User: The target is an exonuclease domain-containing protein.

Target sequence: MRDLCILDTETLGTSNTAPTWEFAAVRRFADGSPDDSTEFFIRHDPSLADPDLPESFLADYRDRYTADDALDEQSAAAMIHLVTRGAELVICNTVFDEPRLAAFLRSNGIEPEWHYHPWDIASVALGFVCGRDGSPPTFPWKSDQLADAAGVPTAEYRRHTAMGDVLWTLAQWDSIVGRNVS

Starting minibinder: FSRELYLTIKNNRDLIVTLAAEFDDIRASDFRIANADPEHVILGTSPRPSQDIKDAIDEFLEANP

Here is the predicted structure of the unmutated complex.
């Protein structure tokens, strides 16, 4: 059984040029060692923010980001590589984060070494709910509703912060799959 | 450690890469040393980083001022 890495990023938009400014992860070790966590800001060019970034996201960024405490890109890439290497990734919306992180590492001279099949927690939750109930919930399947249906009260988490979303994702994994599945 | 030293350690690609190659069991949190943000709850029951990792950080910084 491989280690898991539950991770999330915060970005200044969804475009391929929107910068990533916050990263968080929890590494869960296959050998049963205590979970390890890290979170940090990443230095970036704020002028690259998507022009249509919702004001609530921009307000949160302005409230929380400080360049003085942020890692430069090379150090952030090294830390992301350290926490993700050899792990299976667990992410809310893998198709957003995984390729963006891969491009970030490669632009800093690092080849990603995480397992090629990341786990999308919303897909895991949907499969769980379908199996339990014998039918899917009504489409569209929002991640907050799926988490709540899987027994994780979304309101208890600081949604849309990187570590808050990591802890929310991890709680779903533990509720559905379990902590000590080997 | 001071906040300046903490940021020097955490914001040092060569230190991270060197220690990752030397210590198979190194963790991202091993680079989060003393003077963490006082507004956060610090779960200070962990004995990490190990003295070997602390010594390696000190040796690296002495050799790369």
């Amino acid at each position: 059984m491989r280690d898991l890495c539950i991770l999330d990023t915060e970005t200044l938009g969804t475009s391929n040029t929107a910068p990533t400014w916050e990263f968080a992860a929890v590494r869960r070790f296959a050998d049963g060692s205590p979970d390890d966590s890290t979170e940090f800001f990443i230095r970036h060019d704020p002028s690259l923010a998507d022009p249509d970034l919702p004001e609530s996201f921009l307000a949160d960024y302005r409230d929380r980001y400080t360049a003085d405490d942020a890692l430069d890109e090379q150090s952030a890439a090294a830390m992301i590589h350290l926490v993700t290497r050899g792990a299976e990734l667990v992410i809310c919306n893998t198709v957003f984060d995984e390729p963006r992180l891969a491009a970030f590492l490669r632009s800093n001279g690092i080849e990603p070494e995480w397992h090629y099949h990341p786990w999308d927690i919303a897909s895991v939750a949907l499969g769980f709910v379908c199996g339990r109930d014998g039918s899917p919930p009504t489409f569209p399947w929002k991640s907050d509703q799926l988490a709540d249906a899987a027994g994780v009260p979304t309101a208890e988490y600081r949604r849309h912060t990187a570590m808050g979303d990591v802890l929310w994702t991890l709680a779903q994994w533990d509720s559905i799959v379990g902590r000590n599945v080997s | 450690f001071s906040r300046e030293l903490y940021l020097t350690i955490k914001n040092n690609r060569d230190l991270i890469v060197t220690l990752a190659a030397e210590f198979d069991d190194i963790r991202a949190s091993d680079f989060r040393i003393a003077n963490a943000d006082p507004e956060h709850v610090i779960l200070g029951t962990s004995p990490r980083p190990s003295q070997d990792i602390k010594d390696a950080i000190d040796e690296f910084l002495e050799a790369n001022p």

Model: All structures and binding effects here are computational predictions, with no experimental measurement behind them.

User: Would S29H be predicted to strengthen the binder's grip on the target?

Model: No, the predicted grip is far weaker, and no reliable pose emerges. The binder's loop residue Ser29 hydrogen-bonds to target Asp36 through both backbone and side chain. A histidine ring is probably too bulky to reproduce that close pairing.

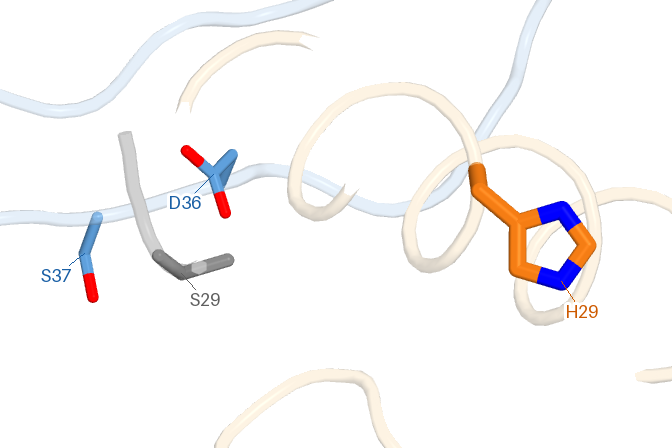
S29H overlaid on the parent pose near target Asp36 and Ser37, with the old side chain gray, the new one orange and target residues blue. Each close-up shows one of several predicted models, with close polar atoms joined by dashes; the text counts only contacts that most of the models share.

User: Is the K10Q/F31Q mutant expected to bind worse?

Model: Yes, far worse, with no dependable pose. Binder Lys10, in the first helix, rests against target Leu71, while Phe31, in the second strand, packs on target Met79 and Leu82. Putting a polar amide on that greasy patch is the likelier problem, though the changes are not separated.

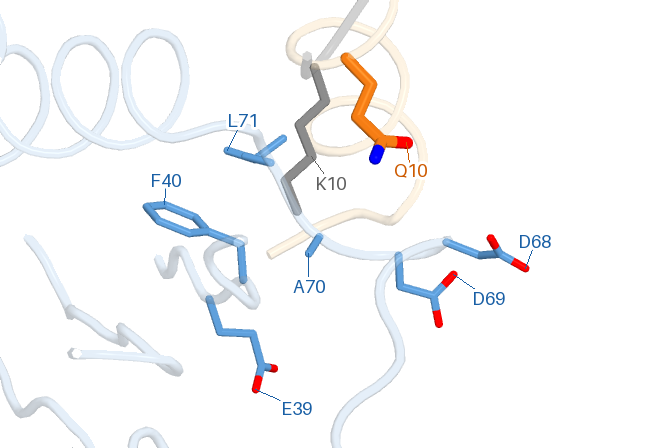
K10Q with target residues including Glu39, Asp69 and Leu71.

User: Does A20R/R32G leave the predicted affinity intact?

Model: No, it drops steeply, and the mutant cannot be placed with confidence. Binder Ala20 hydrogen-bonds through its backbone to target Arg85, so an arginine could bring crowding and charge repulsion. Binder Arg32 has no lasting contact, but glycine could loosen its strand.

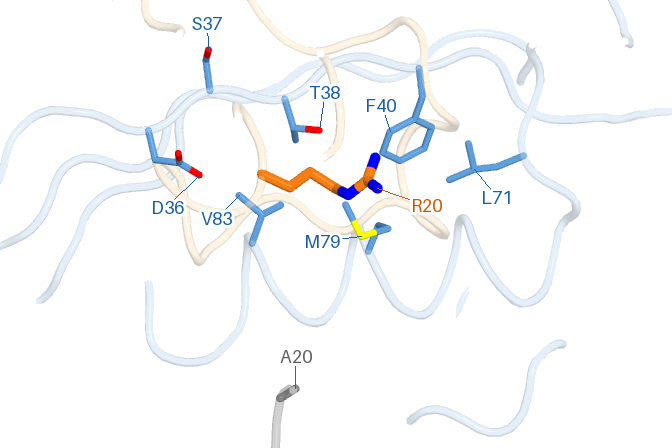
A20R overlaid on the parent pose, with target residues including Asp36, Met79 and Val83.

User: Would swapping the parent sequence for the A28K mutant improve our hit?

Model: No, it is a large predicted setback, leaving no credible pose. The binder's Ala28 sits against target Thr38 and Val83 while its backbone bonds to target Asp36. That space apparently suits a methyl group much better than a long, charged chain.

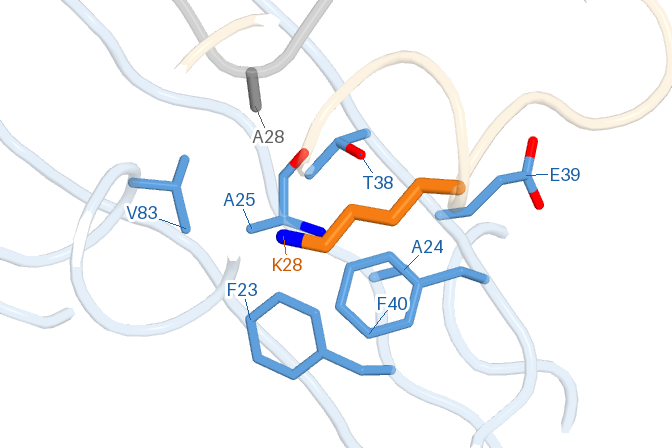
A28K overlaid on the parent pose, with target residues including Thr38, Phe40 and Val83.

User: Would L7P/R13H disrupt the modelled binding?

Model: Yes, it is plainly weaker, and the pose shifts. Binder Leu7 only grazes target Asp68, and Pro7 makes no lasting contact. Binder His13 packs on target Gln74, Ala78 and Ile110 but lacks Arg13's backbone bond to Ser75.

Binder Phe23 gains a backbone bond to target Arg85, but Asn12 and Ile16 lose contacts with target Ser75, and Ala28 loses its bond to target Asp36. Proline may distort the first strand, although either change could cause the shift.

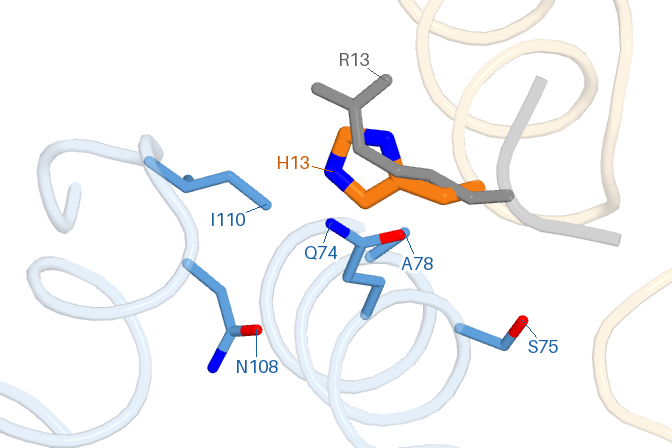
R13H with target Gln74, Ser75, Ala78, Asn108 and Ile110.

User: Is the R13Y/A28E mutant expected to keep, gain or lose binding?

Model: It is likely to lose a great deal, and its pose is unresolved. The binder's Arg13, which lies against target Gln74, becomes aromatic, and Ala28 becomes a larger, acidic residue beside target Asp36. Crowding at position 28 would fit the A28K result, but tyrosine may contribute.

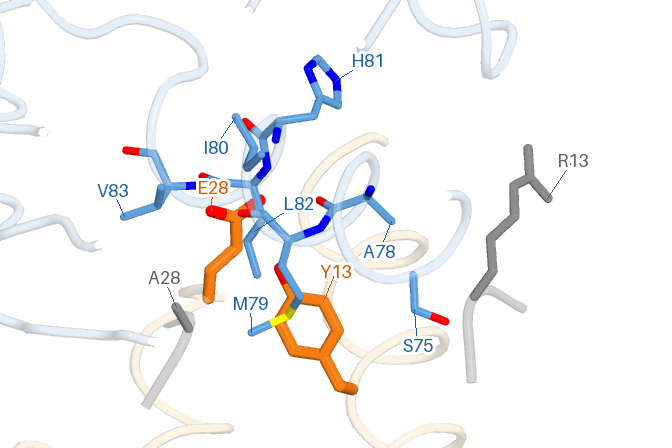
R13Y/A28E overlaid on the parent pose, with target residues including Ser75, Ala78 and Val83.

User: Would I26T/R32Q strengthen the predicted grip?

Model: No, it weakens greatly, with no trustworthy pose. The binder's loop residue Ile26 only brushes target Leu82 and Arg85, and Arg32 has no stable partner, so the contacts explain little. Threonine may remove hydrophobic bulk that supports the loop.

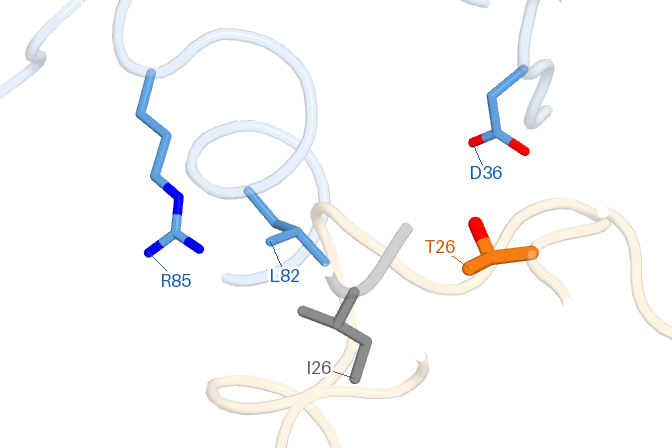
I26T overlaid on the parent pose near target Asp36, Leu82 and Arg85.

User: Is the R32E mutant going to bind worse in the predictions?

Model: No, better, and it becomes the parent sequence. Neither Arg32 nor Glu32 in the binder's second strand holds a steady target contact, and binder Ala28 even loses its packing on target Val83. The contacts do not account for this gain.

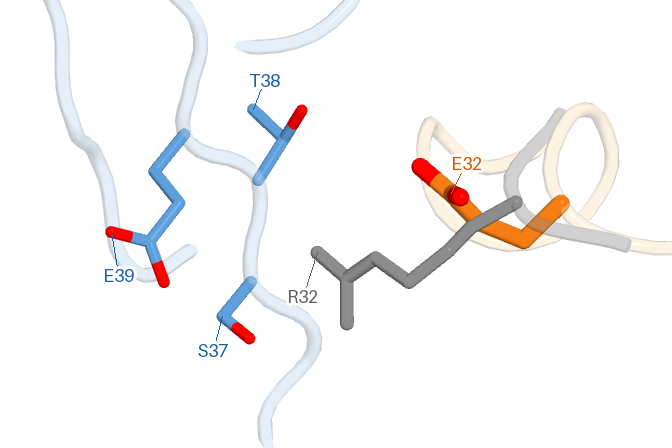
R32E near target Ser37, Thr38 and Glu39.

User: Does N12P/I16V leave the computed affinity intact?

Model: No, it falls sharply, and no convincing pose remains. In the binder's first helix, Asn12 makes a backbone bond to target Ser75, and Ile16 packs on target Ser75, Ala78 and Met79. Proline restricts the backbone and removes its amide hydrogen, while valine shortens the hydrophobic contact. Either could matter.

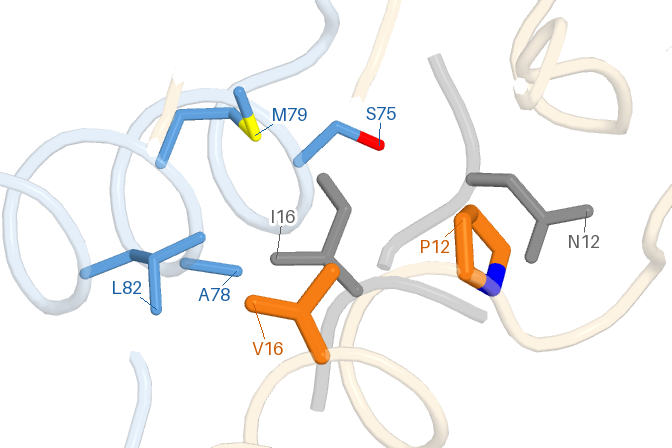
N12P/I16V with target Ser75, Ala78, Met79 and Leu82.

User: Would replacing the parent sequence with the R3H/I16S mutant improve our hit?

Model: No, the prediction is a major setback, without a reliable pose. The binder gives up both Arg3, whose salt bridge links the first strand to target Asp69, and Ile16. Histidine is shorter than arginine and mostly neutral, and serine offers little to target Ala78 and Met79.

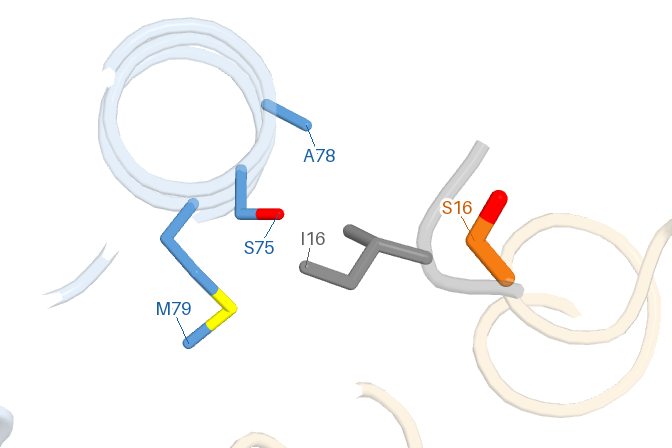
I16S overlaid on the parent pose near target Ser75, Ala78 and Met79.

User: Would I16T/A20F be expected to disrupt binding?

Model: Yes, severely, and the complex is left uncertain. Threonine makes binder position 16 smaller and more polar against the target helix, while phenylalanine adds a large ring where binder Ala20 approaches target Arg85. Both changes could plausibly spoil the fit.

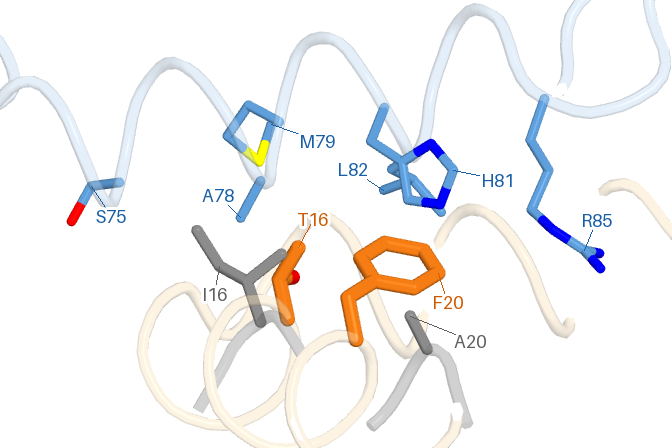
I16T/A20F with target residues including Ala78, Met79, Leu82 and Arg85.

User: Should we expect the K10T/R13Y mutant to keep, gain or lose binding?

Model: It is likely to lose binding, though it still docks. In the current parent, binder Lys10 bonds to the backbone of target Glu39 and packs on Leu71, whereas Thr10 just skims target Leu71, Ser75 and Met79. Binder Tyr13 keeps the contacts with target Gln74 and Ser75 and adds packing on Ala78. The contacts thus point toward position 10, without isolating it.

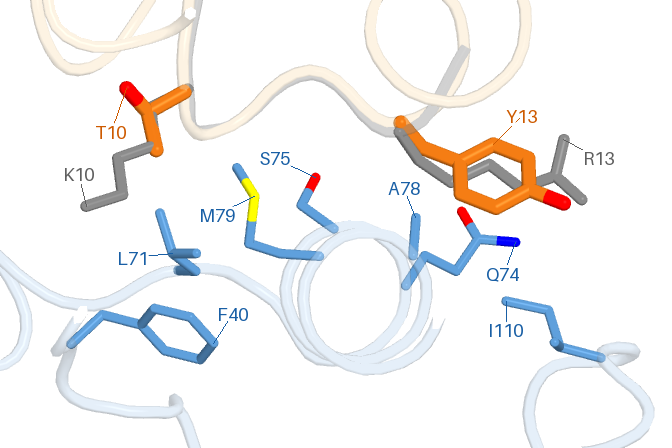
K10T/R13Y with target residues including Leu71, Gln74, Ser75 and Ala78.

User: Would R13N/R27L strengthen the modelled grip?

Model: No, it is much weaker, with no settled pose. Asparagine shortens binder Arg13's reach along target Gln74. Leucine replaces the binder's loop residue Arg27, which lies against target Phe29 and Asp36, removing a positive charge beside an acid. This pair cannot show which matters more.

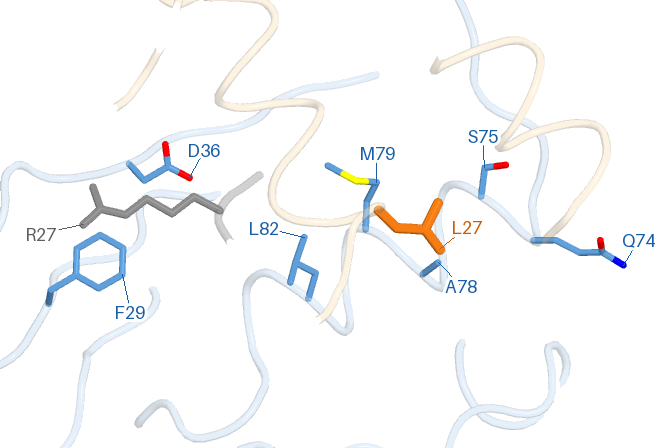
R27L overlaid on the parent pose, with target residues including Phe29 and Asp36.

User: Is the K10D/I26L mutant predicted to bind worse?

Model: No, far better, and it becomes the parent sequence, retaining R32E. The pose shifts. Binder Asp10 hydrogen-bonds to target Gln74 in place of lysine's contacts with Glu39 and Leu71. Binder Leu26 packs against target Leu82, which isoleucine hardly reached.

Binder Ile9 now packs on target Asp72 and Gln74, and Asn12 gains a hydrogen bond to target Ser75. Meanwhile, binder Arg3 loses its salt bridge to target Asp69, and Asn11 leaves target Leu71 and Asp72. A better-seated helix and loop may outweigh those losses, but neither change can be credited alone.

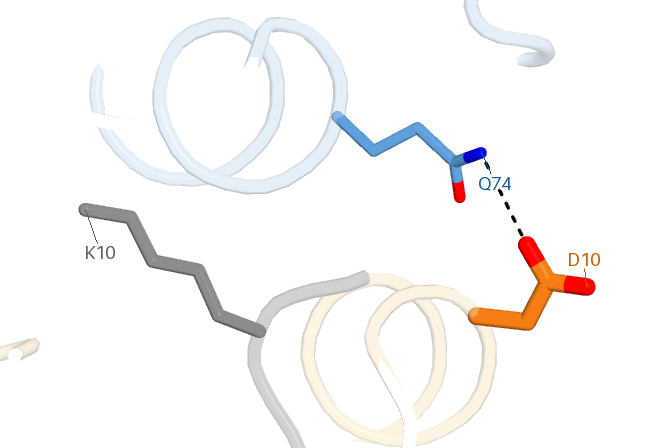
K10D beside target Gln74, with the old binder overlaid on the new pose.

User: Does D24N/R27A leave the predicted affinity intact?

Model: No, it drops heavily, and no pose is well supported. Binder Asp24 only grazes target Arg85, whereas Arg27 packs on target Phe29 and Asp36 and now also bonds to the Pro34 backbone. Alanine cannot span that distance, making it the stronger suspect.

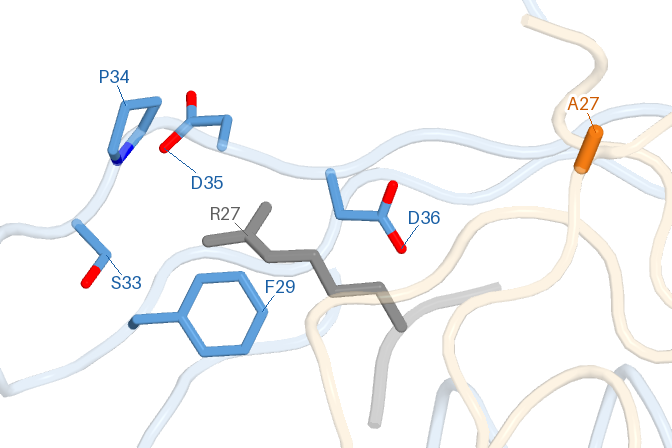
R27A overlaid on the parent pose, with target residues including Phe29, Pro34 and Asp36.

User: Would swapping the parent sequence for the D24A mutant improve our hit?

Model: No, it is predicted to be a lateral move, so the parent stays. Ala24 in the binder's loop touches target Arg85 as lightly as Asp24 does. The negative charge seems dispensable, which adds to the suspicion on R27A in the previous mutant.

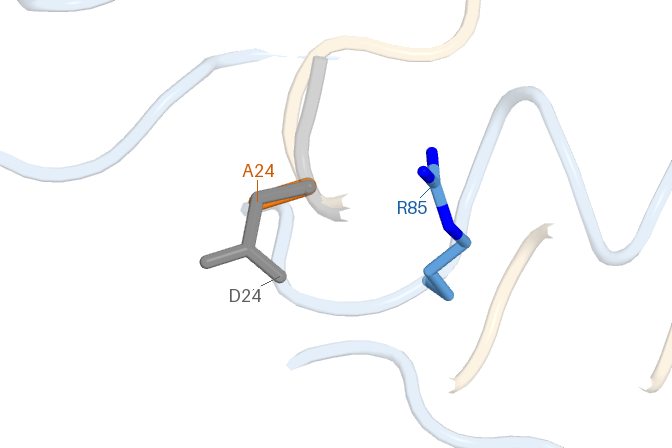
D24A beside target Arg85.

User: Would S29F disrupt the computed binding?

Model: Yes, badly, with no dependable pose. Phenylalanine lacks the hydroxyl that binder Ser29 offers target Asp36. Together with S29H, this suggests that the position needs a small hydrogen-bond donor.

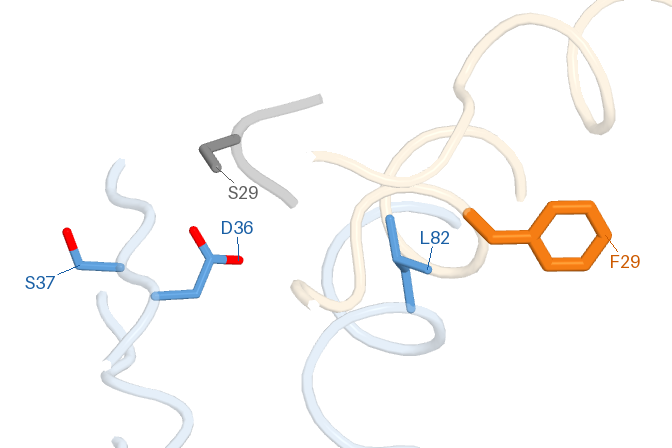
S29F overlaid on the parent pose near target Asp36, Ser37 and Leu82.

User: Is the R27L mutant expected to keep, gain or lose binding?

Model: It is likely to lose much of it, and no clear pose survives. This isolates binder Arg27. Leucine is hydrophobic enough for target Phe29, but it can neither bond to the Pro34 backbone nor complement Asp36, so arginine's reach and polar tip both appear useful.

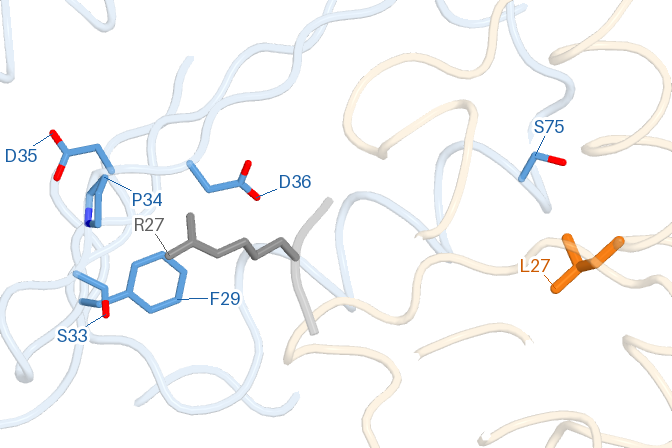
R27L overlaid on the parent pose, with target residues including Phe29, Pro34 and Asp36.

User: Which design comes out best, and what does this target want?

Model: The best is K10D/I26L/R32E, with a confidently modelled interface and far better predicted binding than the start.

Final sequence: FSRELYLTIDNNRDLIVTLAAEFDDLRASDFEIANADPEHVILGTSPRPSQDIKDAIDEFLEANP

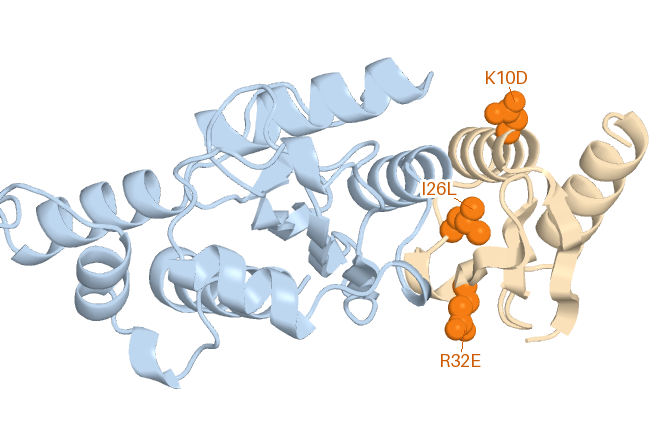
The final complex, with the target pale blue, the binder pale orange and side chains that differ from the start as orange spheres.

The predictions favor a binder loop fitted closely around target Asp36, with long, positive Arg27, small Ala28 and hydrogen-bonding Ser29. Single changes support each of these.

They also favor hydrophobic side chains along the target helix: binder Ile16 on Ala78 and Leu82, Leu26 on Leu82, and Phe31 on Met79 and Leu82. Compact Ala20 sits by target Arg85, and polar Asp10, Asn12 and Arg13 hydrogen-bond to target Gln74 or Ser75. The evidence here comes from paired changes, so each preference is less certain. Elsewhere in the binder, Glu32 is favored for unclear reasons, position 24 tolerates alanine, and the Arg3 salt bridge appears expendable in the final pose.

The predictions argue against bulk at binder positions 28 and 29 and against losing Arg27. More tentatively, they disfavor smaller or more polar residues at 16, 26 and 31, large ones at 20, and proline at 7 or 12.